# Side-chain recognition between a minibinder and a rice DUF6598 domain

The target, a DUF6598 domain-containing protein from Oryza: MSLRHGHSIKAVEATIEIKITEGSSDFGARFAARMGGIADEVVLIDSGDRPVPVDGDGVVQISRRVVVVDKDGVLKLNARAWRGNSDGVDVAGEDDAEFTAQSARTSGAILDVGFAKLSVTVFWSLIPFV

The starting design, a 94-residue minibinder: MSLVKQVVAARQEFMSVMREFRRIAQEDPRFADLTEEMAKLKDEVNEGFMYMLDNPRKMSDEEKEEIIAKIRELREKGKKVLAELKRRRAAQQQ

Predicted starting complex, target first:
Amino acid sequence: MSLRHGHSIKAVEATIEIKITEGSSDFGARFAARMGGIADEVVLIDSGDRPVPVDGDGVVQISRRVVVVDKDGVLKLNARAWRGNSDGVDVAGEDDAEFTAQSARTSGAILDVGFAKLSVTVFWSLIPFV
Amino acid sequence: MSLVKQVVAARQEFMSVMREFRRIAQEDPRFADLTEEMAKLKDEVNEGFMYMLDNPRKMSDEEKEEIIAKIRELREKGKKVLAELKRRRAAQQQ
Repeated sequence: MSLRHGHSIKAVEATIEIKITEGSSDFGARFAARMGGIADEVVLIDSGDRPVPVDGDGVVQISRRVVVVDKDGVLKLNARAWRGNSDGVDVAGEDDAEFTAQSARTSGAILDVGFAKLSVTVFWSLIPFV
Repeated sequence: MSLVKQVVAARQEFMSVMREFRRIAQEDPRFADLTEEMAKLKDEVNEGFMYMLDNPRKMSDEEKEEIIAKIRELREKGKKVLAELKRRRAAQQQ
């Protein structure tokens, strides 16, 4: 229930693209986003015990690509990646980046999980009227 | 914790320093020298990390311990670079 007449919260949409730019795609990964004012992570994809699904250009096939971020907020993207090795112990690499919300254009970062580098591109847009 | 897992953990400890550095430096060209230094440290960390990944059974426990110690040494160097970044930024704010 609305608590006040005329009160509104301004937000933007972030569309997230992740591309493997160095290293093979032969690894599992979990990509998750955290937005200001929300305590829980939003999992974009978790490949589990399978290699991360990528297309022919190296773009990770993310099932949830769009998140909502407060206009003055921050999007934090975490990448955790793992590969098996000959002693049966998965090796985990992890990196993250912060993106200040924008109303248009893109933001980018390179995440380095050790055995792979990931190019993250965030496409910003205003929330369509509803 | 196995020595392989300790190598992974040591890299994550270094990456924590790298993330704090990136948060403060924000790709500002005034800190480009420090940014380049951190990048070189990261390359050294990844070199040891990838060597272990490719050779986990061919490496002795002593060799793995040497990699762990090297990565921790590089973390300490990274902390010094981060401290210099903070000093420069504080000076700019006054």

The site lay on the target's strands and adjoining loops. It combined acidic residues (D87, E94, D95, D96, E98, D112) with a largely nonpolar patch (V89, V91, A92, V113, G114, F115). The binder faced it with helices 1 and 2. Throughout, residues numbered below 60 are the binder's and those above 80 are the target's.

All structures and effects on binding described here were computed, not measured. Each step altered the template, the best design so far, and was compared with it.

## R to Y at position 22, M to F at position 50

Binder R22 formed a salt bridge with target D95 and hydrogen-bonded to the D96 backbone, while M50 rested against G114 and F115. The pair of substitutions was computed to be unfavorable. No reliable pose emerged; lost charge or added aromatic bulk could have been responsible.

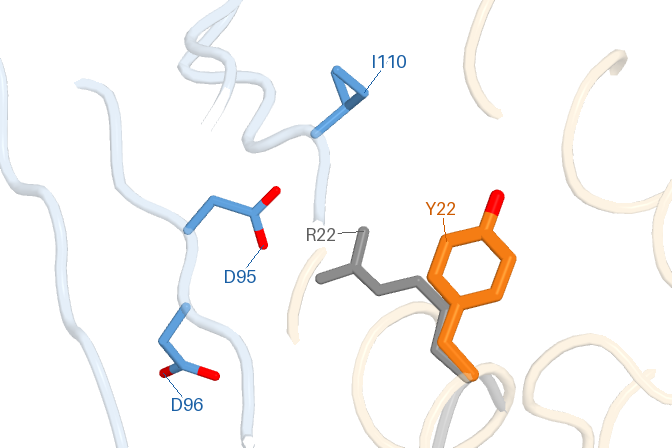
R to Y at position 22 near D95 and D96, overlaid on the template's pose, with the old side chain gray, the new one orange and target residues blue. Dashes in these pictures mark polar contacts in a single prediction; the description keeps to bonds found in a majority of the models.

## R to E at position 11, F to H at position 49

R11 held target D112 through a salt bridge and a backbone hydrogen bond, and touched V113. F49 lay against G114. Predicted binding was weaker, and the binder's placement became uncertain. Glutamate might have repelled D112, or histidine might have been too polar for the patch.

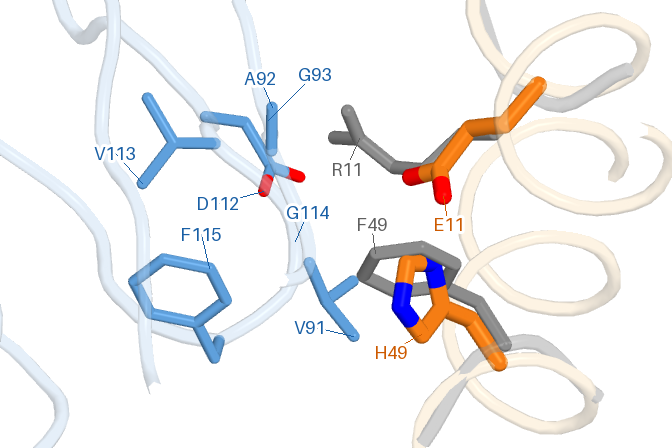
R to E at position 11 and F to H at position 49 near D112, G114 and F115, overlaid on the template's pose.

## V to I at position 4, L to V at position 53

V4 only grazed target N85, V89 and V91, whereas L53 contacted V91 and F115. The modelled interface deteriorated. Both substitutions preserved hydrophobicity, suggesting a problem of shape, but there was no dependable pose to confirm it.

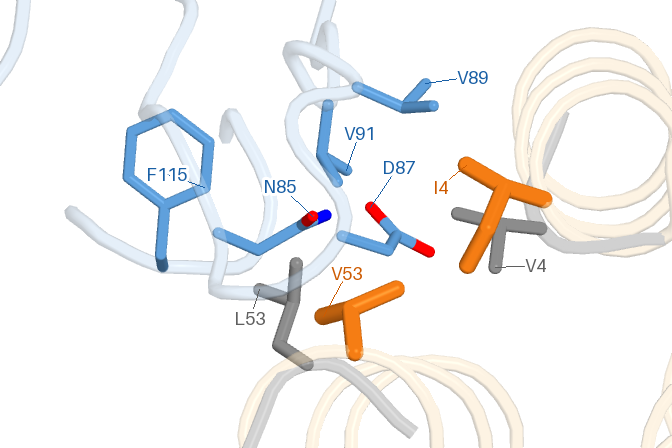
V to I at position 4 and L to V at position 53 near V89, V91 and F115, overlaid on the template's pose.

## R to L at position 22, M to I at position 50

This step replaced the arginine paired with D95 and the methionine covering G114 and F115. The variant was predicted to bind more weakly and could not be placed reliably. Leucine cannot form a salt bridge, and branched isoleucine is less adaptable than methionine; either might have mattered.

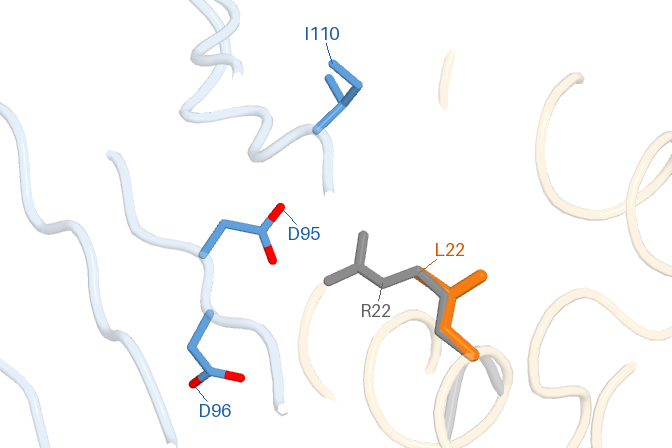
R to L at position 22 near D95 and D96, overlaid on the template's pose.

## R to E at position 22, F to E at position 49

Glutamates replaced R22, beside D95 and D96, and F49, against G114. Predicted binding weakened, leaving the pose unresolved. One carboxylate would have faced like charges and the other a nonpolar surface, both plausible penalties.

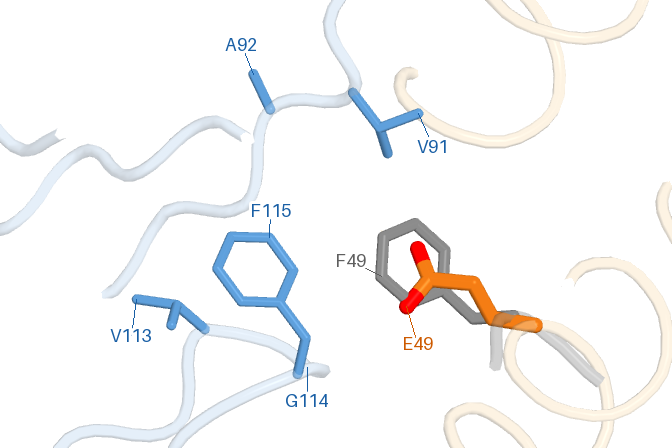
F to E at position 49 near V91, G114 and F115, overlaid on the template's pose.

## R to G at position 19, R to Q at position 23

On helix 1, R19 formed a salt bridge with target D96, and R23 brushed E98. The substitutions were computed to be unfavorable, with no trustworthy pose. Removing positive charge probably reduced attraction to the acidic strand, and glycine may also have loosened the helix.

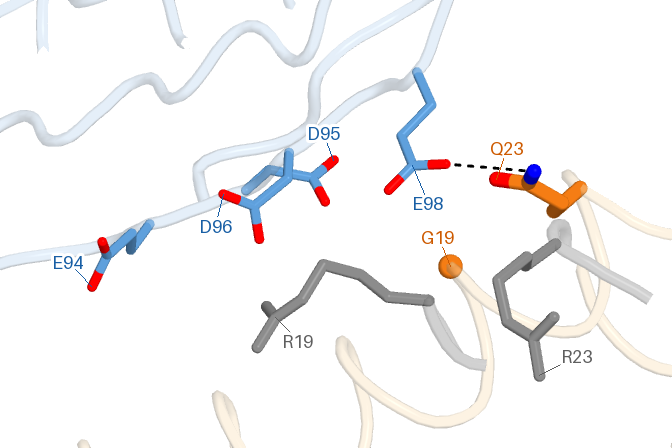
R to G at position 19 and R to Q at position 23, with D95, D96 and E98.

## P to A at position 56

P56, on helix 2, made only glancing contact with target N85, S86 and D87. The modelled interface improved, and this variant became the template. Alanine touched those residues just as lightly, but R19 gained a salt bridge with D95. Since proline constrains the backbone, its removal may have let the binder settle differently.

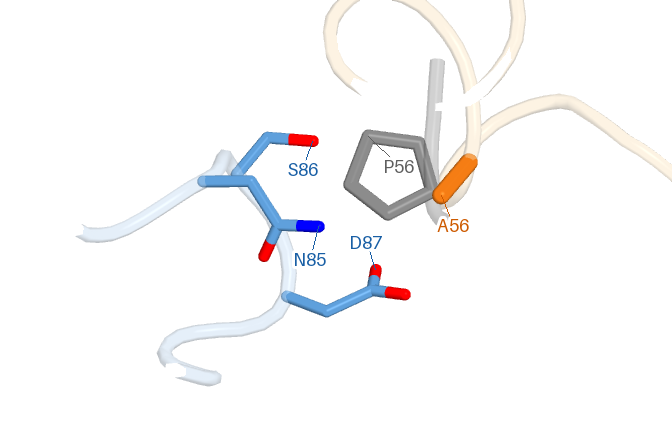
P to A at position 56, with N85, S86 and D87.

## V to I at position 8, L to V at position 53

V8 contacted target V91 and A92, and L53 now rested on V91. Predicted binding was much stronger, and both substitutions were carried forward.

I8 and V53 each met V91, and the V53 backbone hydrogen-bonded to N85. F49 reached F115, A56 reached V89, and R57 formed a salt bridge with D87, although D54 lost one with R83. Enlarging one side chain while trimming the other may have seated the helices better. Valine at 53 had also appeared in an unfavorable pair, so its effect may have depended on context.

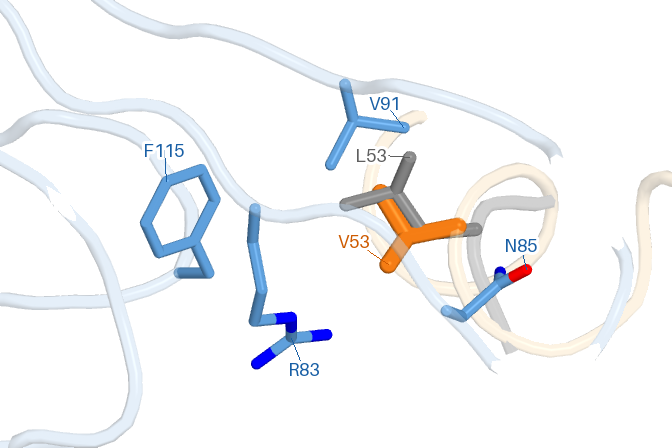
L to V at position 53, with N85, V91 and F115.

## R to D at position 11, R to E at position 19

R11 paired with target D112 and touched V113 and G114, while R19 bridged D95 and D96. The variant was predicted to bind far more weakly. It had no convincing pose, consistent with attraction turning to repulsion along an acidic surface.

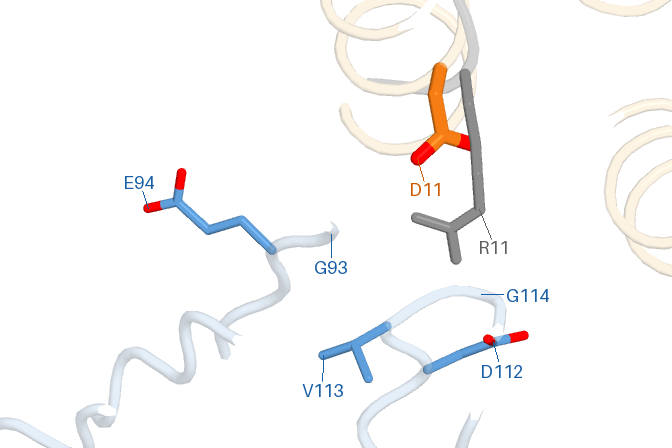
R to D at position 11 near E94 and D112, overlaid on the template's pose.

## F to L at position 49

The F49 ring lay against target G114 and F115. With leucine, the modelled interface deteriorated sharply. L49 touched V91 and G114 but no longer F115; R19 also lost its D95 salt bridge, and A56 left V89. A broad, flat ring probably covered this glycine-containing loop better than a branched chain could.

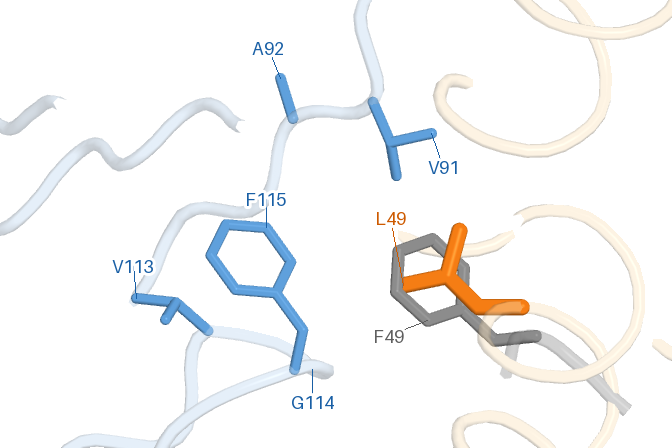
F to L at position 49, with V91, G114 and F115.

## M to N at position 15

M15 barely reached target D95 and D112. Its replacement was computed to be highly unfavorable, and no reliable pose remained. Such faint contacts did not explain the loss, though methionine may have filled space or supported helix 1.

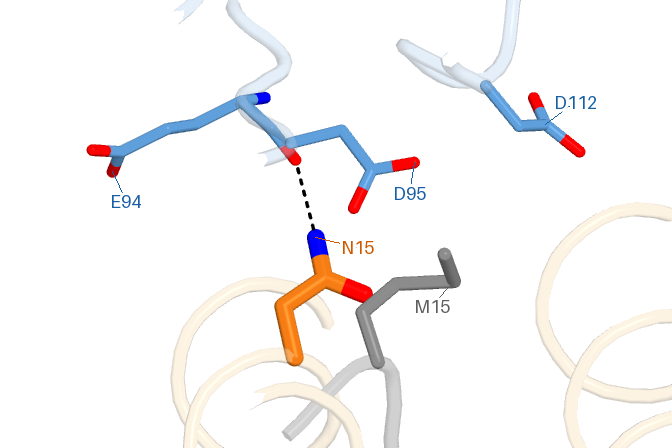
M to N at position 15, with E94, D95 and D112.

## V to L at position 4

V4 now sat against target V89. Predicted binding was much weaker with leucine. L4 kept that contact, and D54 regained R83, but F49 lost F115 and A56 lost V89. The larger side chain may have displaced helix 2, a reading compatible with the earlier isoleucine variant.

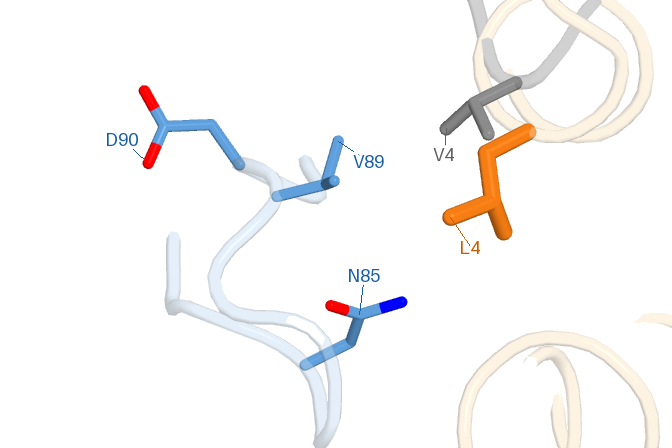
V to L at position 4, with N85, V89 and D90.

## R to K at position 22

R22 still engaged target D95 and the D96 backbone. The lysine variant was predicted to bind much more weakly. K22 lost both interactions and merely skimmed I110. Charge alone was apparently insufficient: arginine's reach and multiple hydrogen-bond donors seemed to matter, and tyrosine, leucine and glutamate had also lacked that combination.

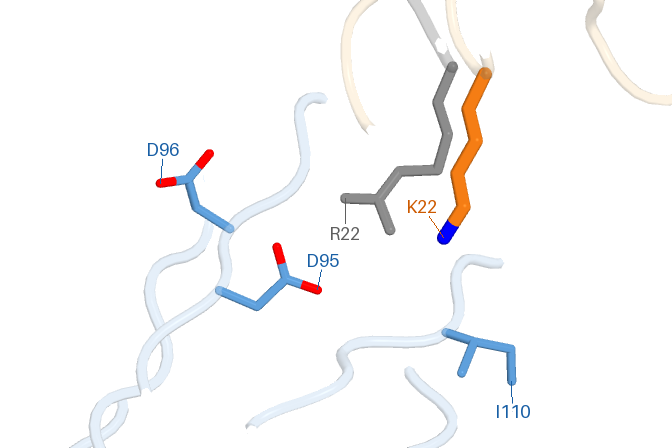
R to K at position 22, with D95, D96 and I110.

## K to V at position 42

K42, on helix 2, formed a salt bridge with target D112. The substitution was computed to be unfavorable. Short, uncharged V42 scarcely reached D112, and A56 lost V89. New contacts, including F49 with V91 and M50 with G114, apparently did not compensate.

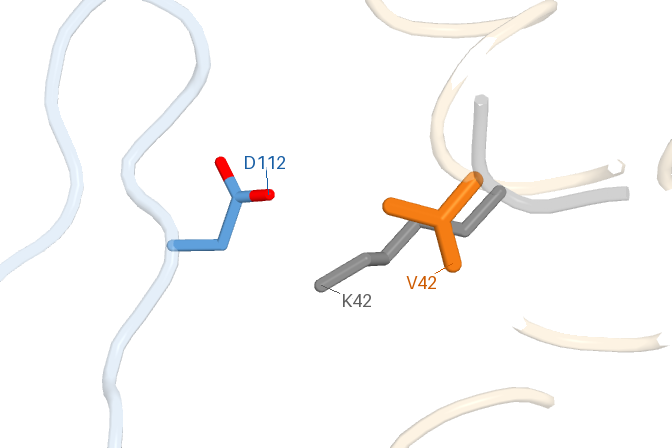
K to V at position 42, with D112.

## M to R at position 18, R to S at position 19

M18 had no consistent target contact, whereas R19 formed salt bridges with D95 and D96. The modelled interface improved, and the variant became the template.

R18 paired with D95, and S19 hydrogen-bonded to D96. R22 added a hydrogen bond to the I110 backbone and R23 met E98, while R11 lost G114. Shifting the arginine may have preserved charge pairing while making room for its neighbors, although neither substitution was tested alone.

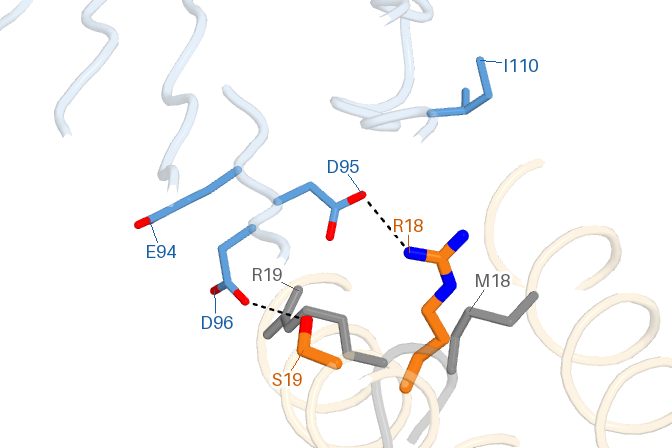
M to R at position 18 and R to S at position 19, with D95, D96 and I110.

## R to N at position 11, F to L at position 49

R11 engaged target D112 and V113, and F49 covered G114 and F115. Predicted binding fell steeply, and the pose was indeterminate. Leucine at 49 had already been costly alone, so the added effect of losing arginine could not be judged.

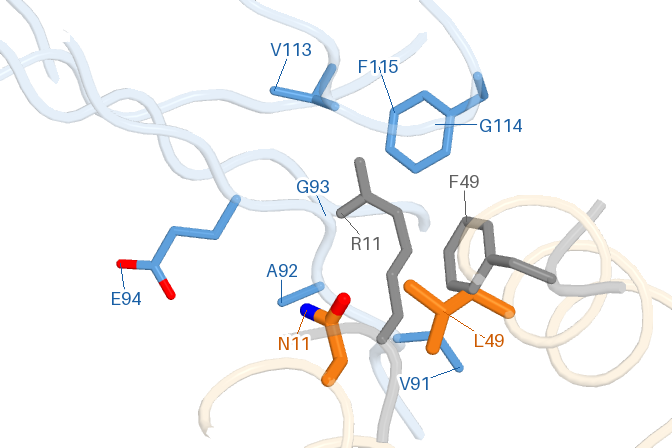
R to N at position 11 and F to L at position 49 near V113, G114 and F115, overlaid on the template's pose.

## M to Q at position 15

M15 now rested against target D95. With glutamine, the modelled interface deteriorated markedly. Q15 hydrogen-bonded to D95 and the backbones of E94 and D112, yet A56 lost V89. Taken with the asparagine result, this suggested that methionine's nonpolar bulk mattered, and that new hydrogen bonds might not repay the cost of stripping water from an amide.

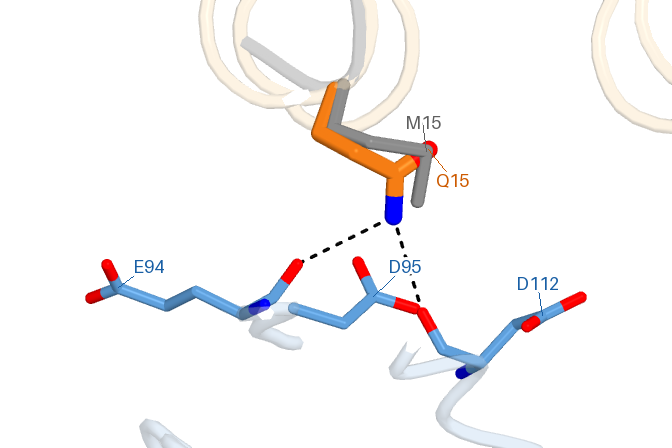
M to Q at position 15, with E94, D95 and D112.

## The resulting design

The best design overall: MSLVKQVIAARQEFMSVRSEFRRIAQEDPRFADLTEEMAKLKDEVNEGFMYMVDNARKMSDEEKEEIIAKIRELREKGKKVLAELKRRRAAQQQ

It differed from the start by I8, R18, S19, V53 and A56. Its predicted binding was far stronger, and its interface was modelled with confidence.

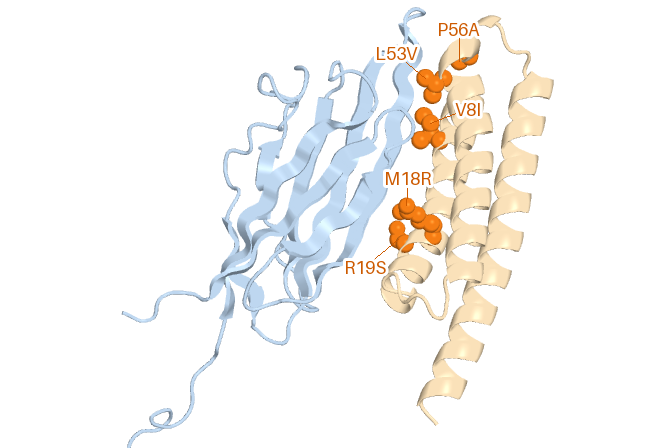
The whole final complex, with the target pale blue, the binder pale orange and side chains that differ from the start as orange spheres.

## What the predictions favored

Against the target's acidic residues, the predictions favored well-placed positive charges: binder R11 and K42 at D112, and R18 and R22 at D95, with arginine specifically at 22. Polar S19, Q12 and N46 supplied hydrogen bonds to D96, E94 and D112, respectively.

Against the nonpolar patch, they favored closely fitted hydrophobic side chains: V4 and A56 at V89, I8 and V53 at V91, and aromatic F49 with M50 at G114 and F115.

They argued against extra bulk at 4, amides in place of M15, lysine at 22, valine at 42, leucine at 49 and proline at 56. Every variant that introduced an acidic residue was also computed to be unfavorable, though always as part of a pair of substitutions.